# Mutating a minibinder against a glycerophosphodiester phosphodiesterase

The target was a *Caballeronia* glycerophosphodiester phosphodiesterase.

Target sequence: MVVQLINAYDVDYRTGAVIYNEITDSRPFDWTVAGDPRWFDAMLTPAGLAQIKTYADGIGPWKPQIVPLEIAPFPATNPDGTPFTGSTAQATTRPPTSVISDAHKAGLFVHVFTFRNEKKYLAADYNGDPNAEYLKFFRLGVDGVFTDFSNTGFAARMAYLKEIGH

Starting binder: MEIRVSDDGDVSVDIDLVSGEIAVIAPTEEKAERRARALMAALREEGIEAEIIGRRDVIDPNRPPSGYAFAVMLRLRR

Computed backbone of the complex, before any changes:
């Protein structure tokens, strides 16, 4: 089974845009070796997904590439005067991108990473409930999830199947 | 009850929504097997029976030469 993981650096919480840069593995290995300047976000376009389909069975995108995260209003500074950067727990979800439907049109499955129970990894509008996050993504049509908490993920799957009449 | 399967970040657990199959993915076959059996024991304490139904390679072509990993495949039962 071949799964193309789609890496990124971080989220720009002012806009919800995903950041790609030289600090992390934001560029596919073969593109790095070839001197190709594009980042992993190019893989999430319809053309990029069609290219992935020539060698992979699915993609593994990062949650904010599917459900963007934004802090609005975005503070200029922390209370101590340092620049504000934000965190997942301070953000709210935004309308989903087309990545899931675009991948399915290309014939690729979508397994999203990484689901965790700790409140610091959950956007504020999930209210500290990891089940709400699983259900959000399941309802968006993901085919699977990478999780650090398998019994939570399994229970959320069972709750989702019940919700849709299975 | 929370069941965390990775202490060091090189083990992943993947749940297929359609089939309900679980892949326990690790850098070596031995580690994948050990962590799969640990997960099975933890699930049994929650009343969930699991069986090993297969093994496969998982390839992330983005990370050569280390993008090759091993999955132990589990099926869960009530």
């Amino acid at each position: 089974m071949v799964v193309q993981l789609i890496n990124a650096y971080d989220v720009d919480y002012r806009t919800g845009a995903v950041i790609y840069n030289e600090i992390t593995d934001s560029r596919p290995f073969d593109w790095t070796v070839a001197g190709d300047p594009r980042w992993f976000d190019a893989m999430l376009t319809p053309a990029g997904l069609a290219q992935i389909k020539t060698y992979a069975d699915g993609i593994g995108p990062w949650k904010p590439q599917i459900v963007p995260l934004e802090i609005a209003p975005f503070p200029a500074t922390n209370p101590d005067g340092t620049p504000f950067t934000g965190s997942t727990a301070q953000a709210t979800t935004r309308p989903p991108t087309s990545v899931i439907s675009d991948a399915h049109k290309a014939g690729l499955f979508v397994h999203v990473f990484t689901f965790r129970n700790e409140k610091k990894y959950l956007a504020a509008d999930y209210n500290g409930d990891p089940n709400a996050e699983y259900l959000k993504f399941f309802r968006l049509g993901v085919d699977g999830v990478f999780t650090d908490f398998s019994n939570t993920g399994f229970a959320a799957r069972m709750a989702y199947l019940k919700e849709i009449g299975h | 009850m929370e069941i965390r399967v990775s202490d060091d970040g090189d083990v992943s657990v993947d749940i297929d929504l359609v089939s309900g199959e679980i892949a326990v993915i690790a850098p070596t076959e031995e580690k994948a097997e050990r962590r799969a059996r640990a997960l099975m024991a933890a699930l049994r304490e929650e009343g969930i029976e699991a069986e090993i139904i297969g093994r496969r390679d998982v390839i992330d072509p983005n990370r050569p030469p280390s993008g090759y990993a091993f999955a132990v495949m589990l099926r869960l039962r009530r």

All structures and outcomes were computed by a predictive model, and binding was never measured.

## Candidate 1: E2T, R4H

The binder's Glu2 lay against target Asn117 and Phe149, while its loop neighbor Arg4 formed salt bridges to target Glu118 and Asp148. Substituting threonine and histidine caused a large predicted loss. The binder shifted and both positions largely disengaged, perhaps because short, mostly neutral histidine could not sustain the bridges.

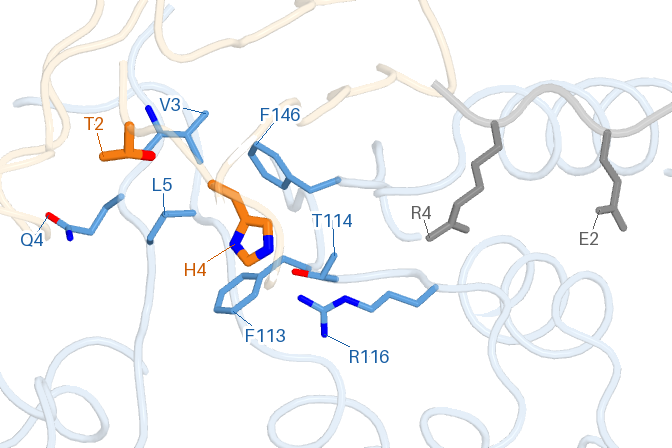
R4H and E2T near target Thr114 and Arg116, with old side chains gray (superimposed), new ones orange and target residues blue. In every panel, a dashed line is a polar contact in that particular model; the description keeps to bonds found in a majority of the models.

## Candidate 2: E2D, D14E, I15V, N62R

Besides shortening Glu2, these mutations altered binder strand residues Asp14, hydrogen-bonded to target His111, and Ile15, against target Thr147, Ser150 and Gly153. Binder Asn62 had touched target Phe29 and Phe40. By the model, this candidate was far less likely to bind. It could not be placed reliably, leaving the cause unknown.

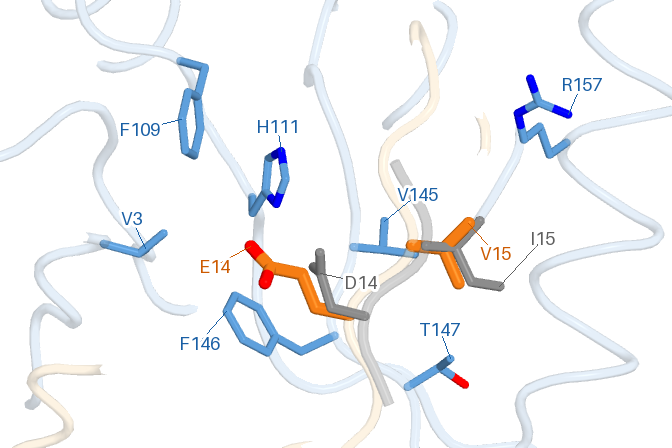
I15V and D14E near target His111, Val145 and Thr147.

## Candidate 3: E2D, I22S, T28D

E2D shortened the acid beside target Asn117 and Phe149, while I22S and T28D changed residues without lasting contacts. The result was a better predicted binder and became the baseline. Binder Asp2 hydrogen-bonded to the backbones and side chains of target Asn151 and Thr152. Aspartate suits the exposed amides at a helix's start, a plausible explanation, although E2D was not tested alone.

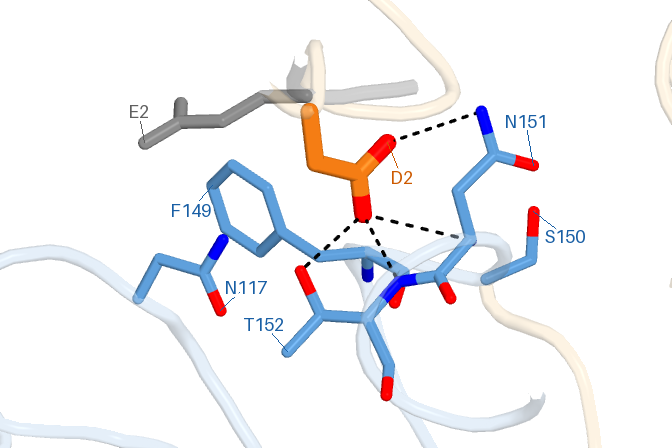
E2D near target Phe149, Asn151 and Thr152.

## Candidate 4: D2E, S22I, E49D, L74I

D2E lengthened that aspartate again, S22I replaced a serine grazing target Phe154, and E49D and L74I lay outside the interface. Together they were predicted to be strongly deleterious. Binder Ile22 met Phe154 in a shifted arrangement, but Glu2 came free, suggesting that charge alone was insufficient there.

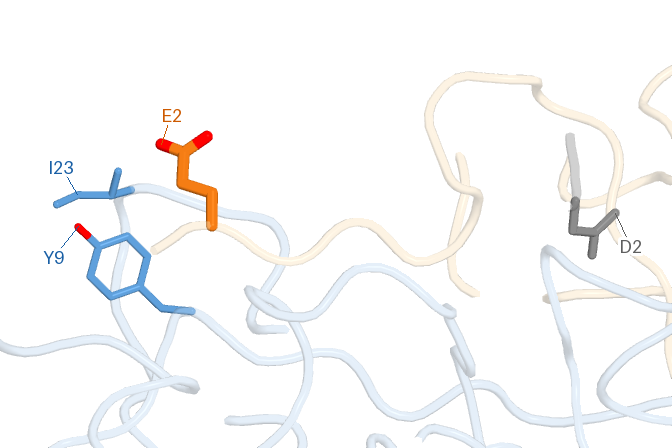
D2E near target Tyr9 and Ile23, with the old binder superimposed.

## Candidate 5: R4H, V13F, S19Y

Binder Arg4 held its salt bridges, Val13 paired backbones with target Thr147, and Ser19 brushed target Arg157. Introducing aromatic rings at these positions made a much poorer predicted binder. It docked differently, with its Tyr19 against target Trp31 and Tyr55. Lost charge at position 4 or crowding at 13 may have displaced it.

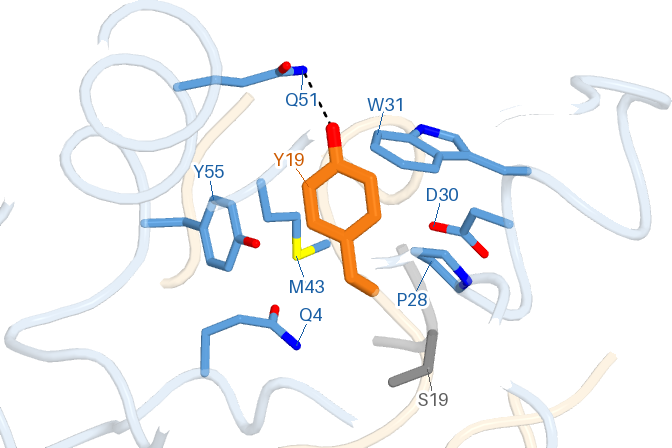
S19Y near target Trp31 and Tyr55, with the old binder superimposed.

## Candidate 6: V11G, D16T, V18I, L43Y

Binder Val11 grazed target Asp148; binder Asp16, Val18 and Leu43 contacted target His111, Arg157 and Phe154, respectively. A large predicted loss followed their replacement. Binder Thr16 now paired with target Val145, and Ile18 took over from Leu17 beside target Phe138 and Tyr160. The strand had apparently slipped by one residue.

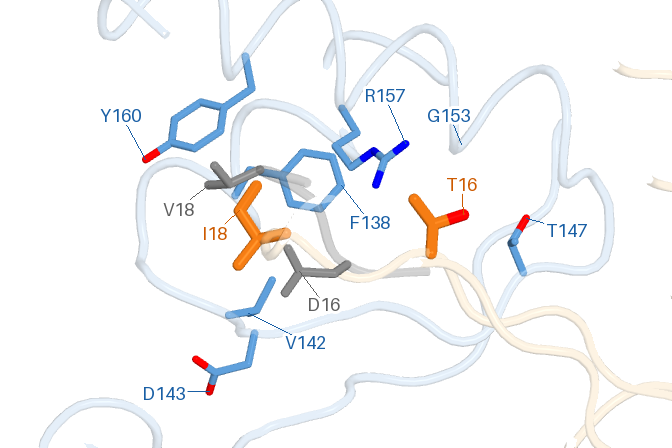
D16T and V18I near target Phe138, Arg157 and Tyr160, with the old binder superimposed.

## Candidate 7: D2N, V18T, R56H

D2N neutralized the acid beside target Asn151. Binder Val18 had bonded through its backbone to target Arg157, and Arg56 had skimmed target Met1. The model made binding far less likely. The binder shifted, its Asn2 detached and Arg4 lost its salt bridges, suggesting that the charge helped seat this loop.

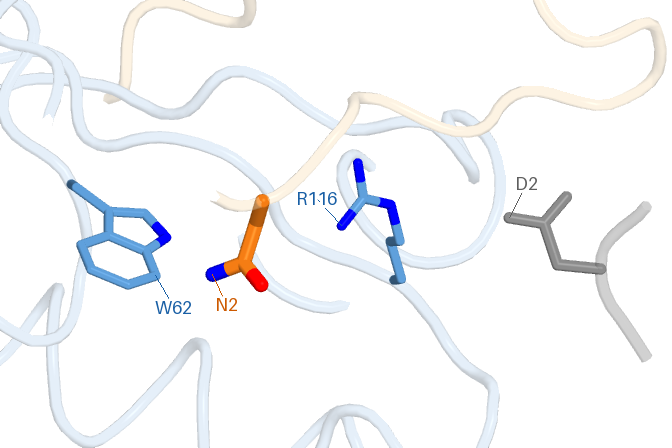
D2N near target Trp62 and Arg116, with the old binder superimposed.

## Candidate 8: D2A, D14H

D2A removed the carboxylate bonded to target Asn151 and Thr152, and D14H the one bonded to target His111. The pair was predicted to be highly deleterious. Binder His14 preserved the old contacts while Ala2 retained almost none, making D2A the likelier cause, although binder Asp16 also released His111.

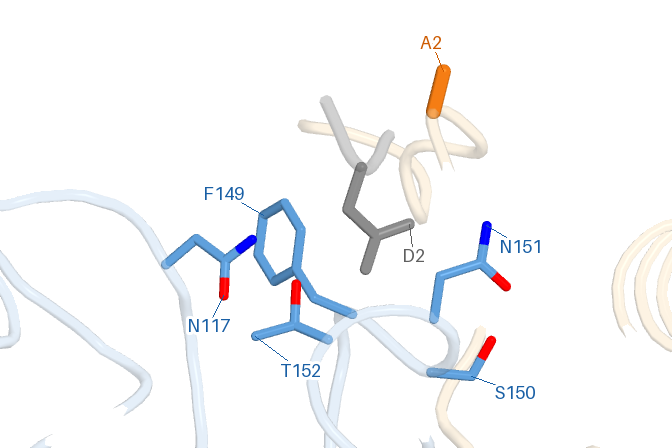
D2A near target Asn151 and Thr152.

## Candidate 9: I15F, L17F, L76Q

Binder Ile15 and Leu76 touched target Phe154, while Leu17 nestled among target Phe138, Asp143, Arg157 and Tyr160. Their replacement yielded a far poorer predicted binder. Both new phenylalanines kept their backbone bonds, but the binder shifted and its Gln76 scarcely reached Phe154. The rings were possibly too bulky for this groove.

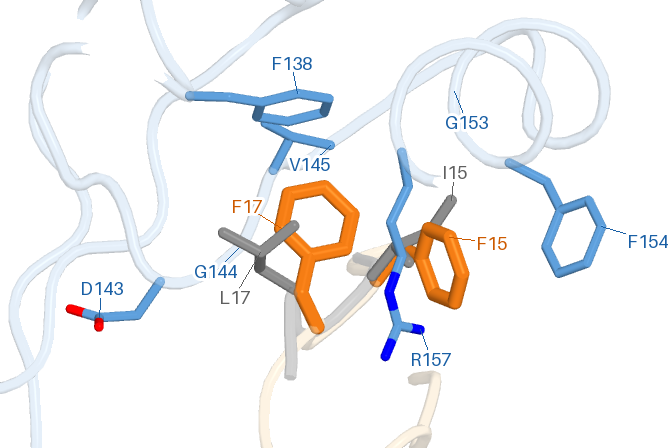
L17F and I15F near target Phe138, Val145 and Phe154.

## Candidate 10: V13H, L17V, V18R, I52V

V13H placed a polar ring against target Ser150, and L17V trimmed the side chain beside target Phe138. Binder Val18 had bonded to target Arg157, whereas Ile52 had no stable partner. A predicted gain made this the new baseline.

Binder His13 hydrogen-bonded to Ser150, Arg18 reached target His166, and Val17 kept most of leucine's packing. Binder Asp2 turned toward target Asn117. The added polar bonds may have helped, but no mutation could be credited individually.

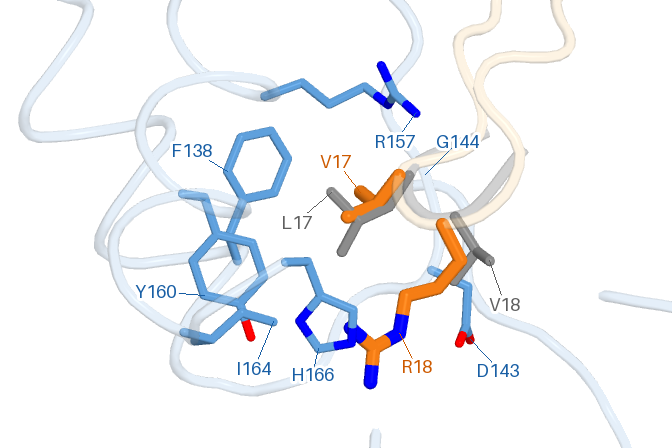
L17V and V18R near target Phe138, Tyr160 and His166.

## Candidate 11: D16S, R35Q

D16S removed a strand carboxylate bonded to target His111, and R35Q changed a helix residue outside the interface. This candidate was more likely to bind, by the model, and became the baseline. Binder Ser16 kept only its backbone bond to target Arg157, while Val17 gained contact with target Val142. Removing charge near target Asp143 perhaps eased repulsion, though R35Q could also have contributed.

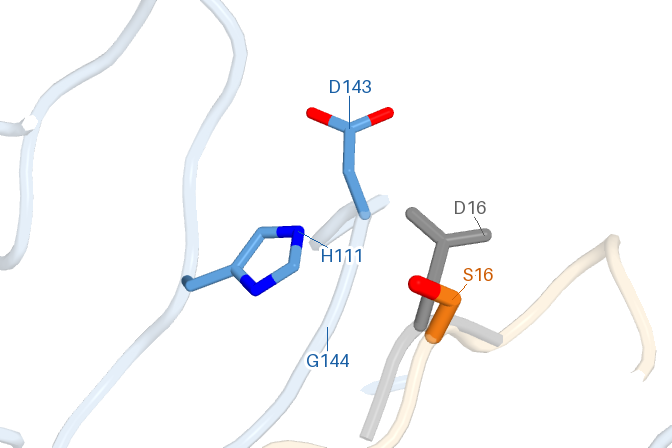
D16S near target His111 and Asp143.

## Candidate 12: V11R, V17R, R56V, R77M

Binder Val17 occupied the hydrophobic site at target Phe138, and Arg56 touched target Met1. Binder Val11 and Arg77 only grazed target Asp148 and Phe154, respectively. Mutating them was predicted to be deleterious. The binder docked another way with its Arg17 unengaged, probably because a long, charged side chain fitted valine's site poorly.

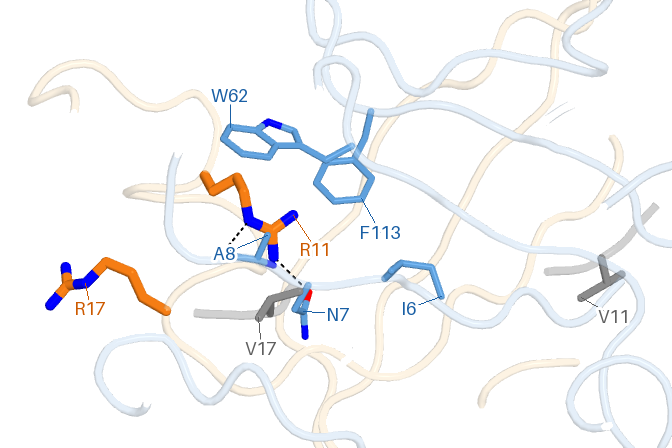
V17R and V11R near target Trp62 and Phe113, with the old binder superimposed.

## Candidate 13: R4Y, L43T, D60L, P61N

Binder Arg4 bridged to target Glu118 and Leu43 touched target Asn151; the binder's Asp60 and Pro61 lay along the target's first strand. The mutations brought a large predicted loss. Binder Asn61 added backbone bonds to target Val3 and Leu5, but these seemingly could not offset losing the salt bridge, leucine's packing or proline's rigidity.

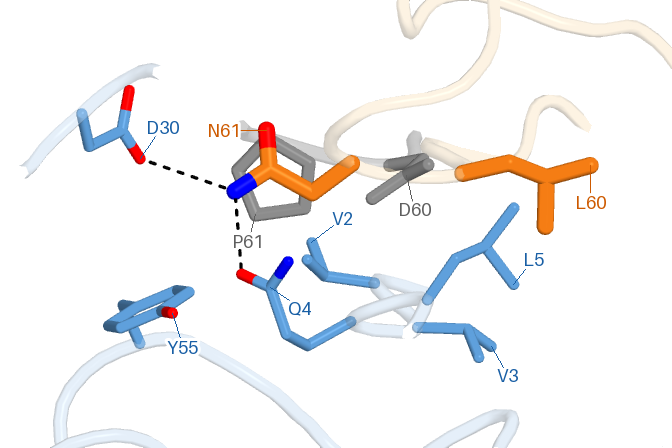
P61N and D60L near target Val3, Gln4 and Leu5.

## Candidate 14: R4Y, D14W, V17E, N62I

Binder Arg4, Asp14, Val17 and Asn62 had engaged target Glu118, His111, Phe138 and Gln4, respectively. Without them, binding was much less likely, by the model. No dependable arrangement emerged to explain why, although burying glutamate at position 17 would probably have been costly.

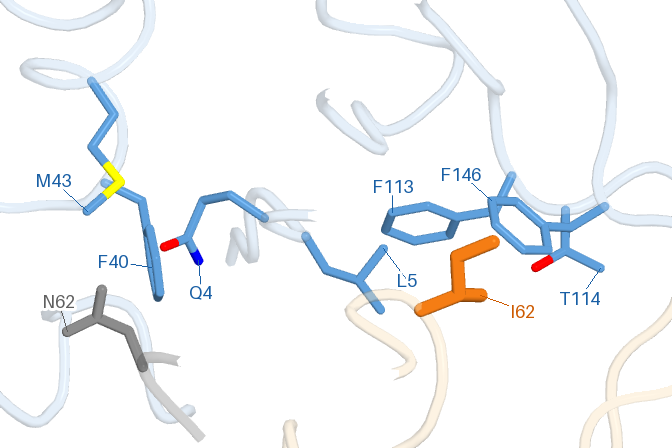
N62I laid onto the earlier pose, near target Gln4 and Phe40.

## Candidate 15: D57Q, I59E

Binder Asp57 and Ile59 paired backbones with the target's first strand at Met1 and Val3. Glutamine and glutamate there made a much poorer predicted binder. The pairing vanished, and binder Asp60 released target Leu5. Glutamate favors strands less than isoleucine does, which may have loosened this edge.

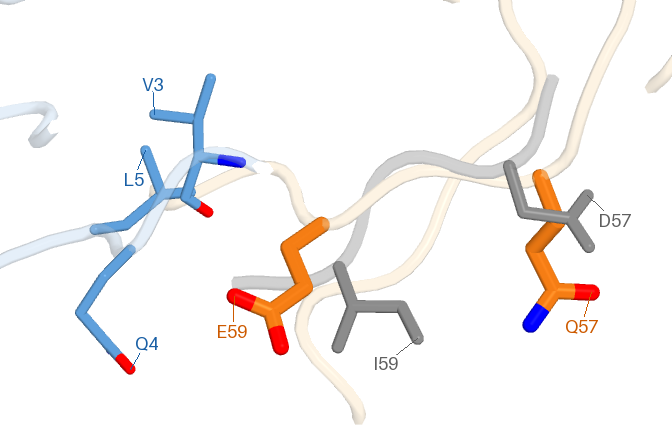
I59E and D57Q near target Val3 and Leu5, with the old binder superimposed.

## Candidate 16: D2E, S16T, S19A, R56S

Binder Asp2 bonded to target Asn117, the Ser16 and Ser19 backbones held target Arg157, and Arg56 rested on target Met1. The predicted loss on mutating them was large. The binder adopted another orientation, with its Thr16 against target Tyr55 and Glu2 free. So extensive a rearrangement obscured the cause.

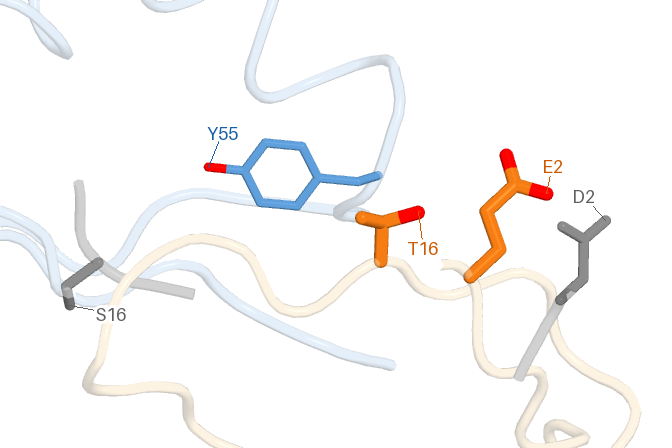
S16T and D2E with target Tyr55 and the old binder superimposed.

## Candidate 17: D2N, S16K, L43A, D57K

Binder Asp2, Ser16, Leu43 and Asp57 contacted target Asn117, Arg157, Asn151 and Met1, respectively. Their replacement was predicted to be severely deleterious. Every mutated position disengaged as the binder shifted, perhaps through lost packing and added positive charge near Arg157.

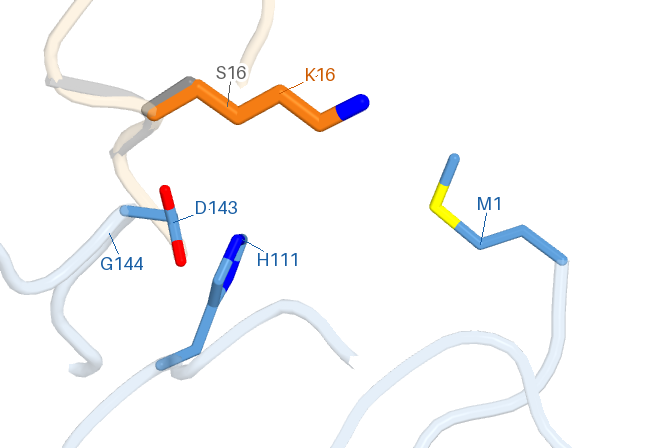
S16K near target His111 and Asp143.

## The final design

Candidate 11 was the best overall and a far better predicted binder than the start. It carried E2D, V13H, D16S, L17V, V18R, I22S, T28D, R35Q and I52V.

Final binder: MDIRVSDDGDVSHDISVRSGESAVIAPDEEKAERQARALMAALREEGIEAEVIGRRDVIDPNRPPSGYAFAVMLRLRR

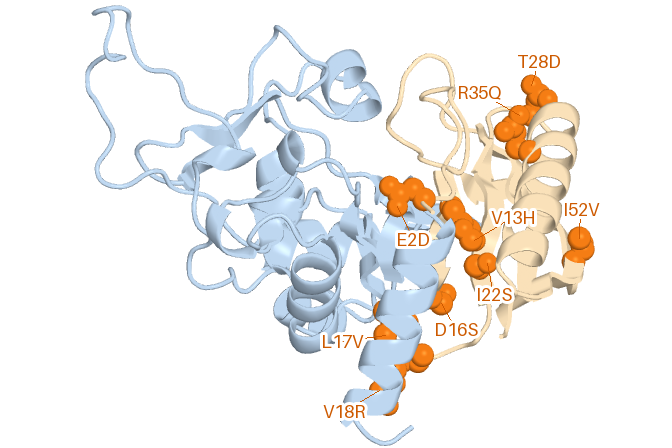
The final complex, with the target pale blue, the binder pale orange and mutated side chains as orange spheres.

## What the predictions favored

The predictions favored backbone pairing at both ends of the target's sequence: binder positions 13, 15 and 17 with target Thr147, Val145 and Asp143, and binder positions 57 and 59 with target Met1 and Val3.

Because mutations came in groups, side-chain preferences remained inferences. The binder's opening loop did best with aspartate at 2 and arginine at 4, facing target Asn117 and Glu118. Its first strand and following loop suited a hydrogen-bonding histidine at 13, aspartate at 14, small serine at 16 and branched aliphatic residues at 15 and 17. Binder Leu43 and Leu76 covered the target helix, while Ile59, Pro61 and Asn62 held the target's first strand.

The predictions argued against replacing binder Asp2 or Arg4, adding aromatic bulk at 15 and 17, and placing charge at 17 or 59. New contacts generally did not compensate when the binder moved out of its established position.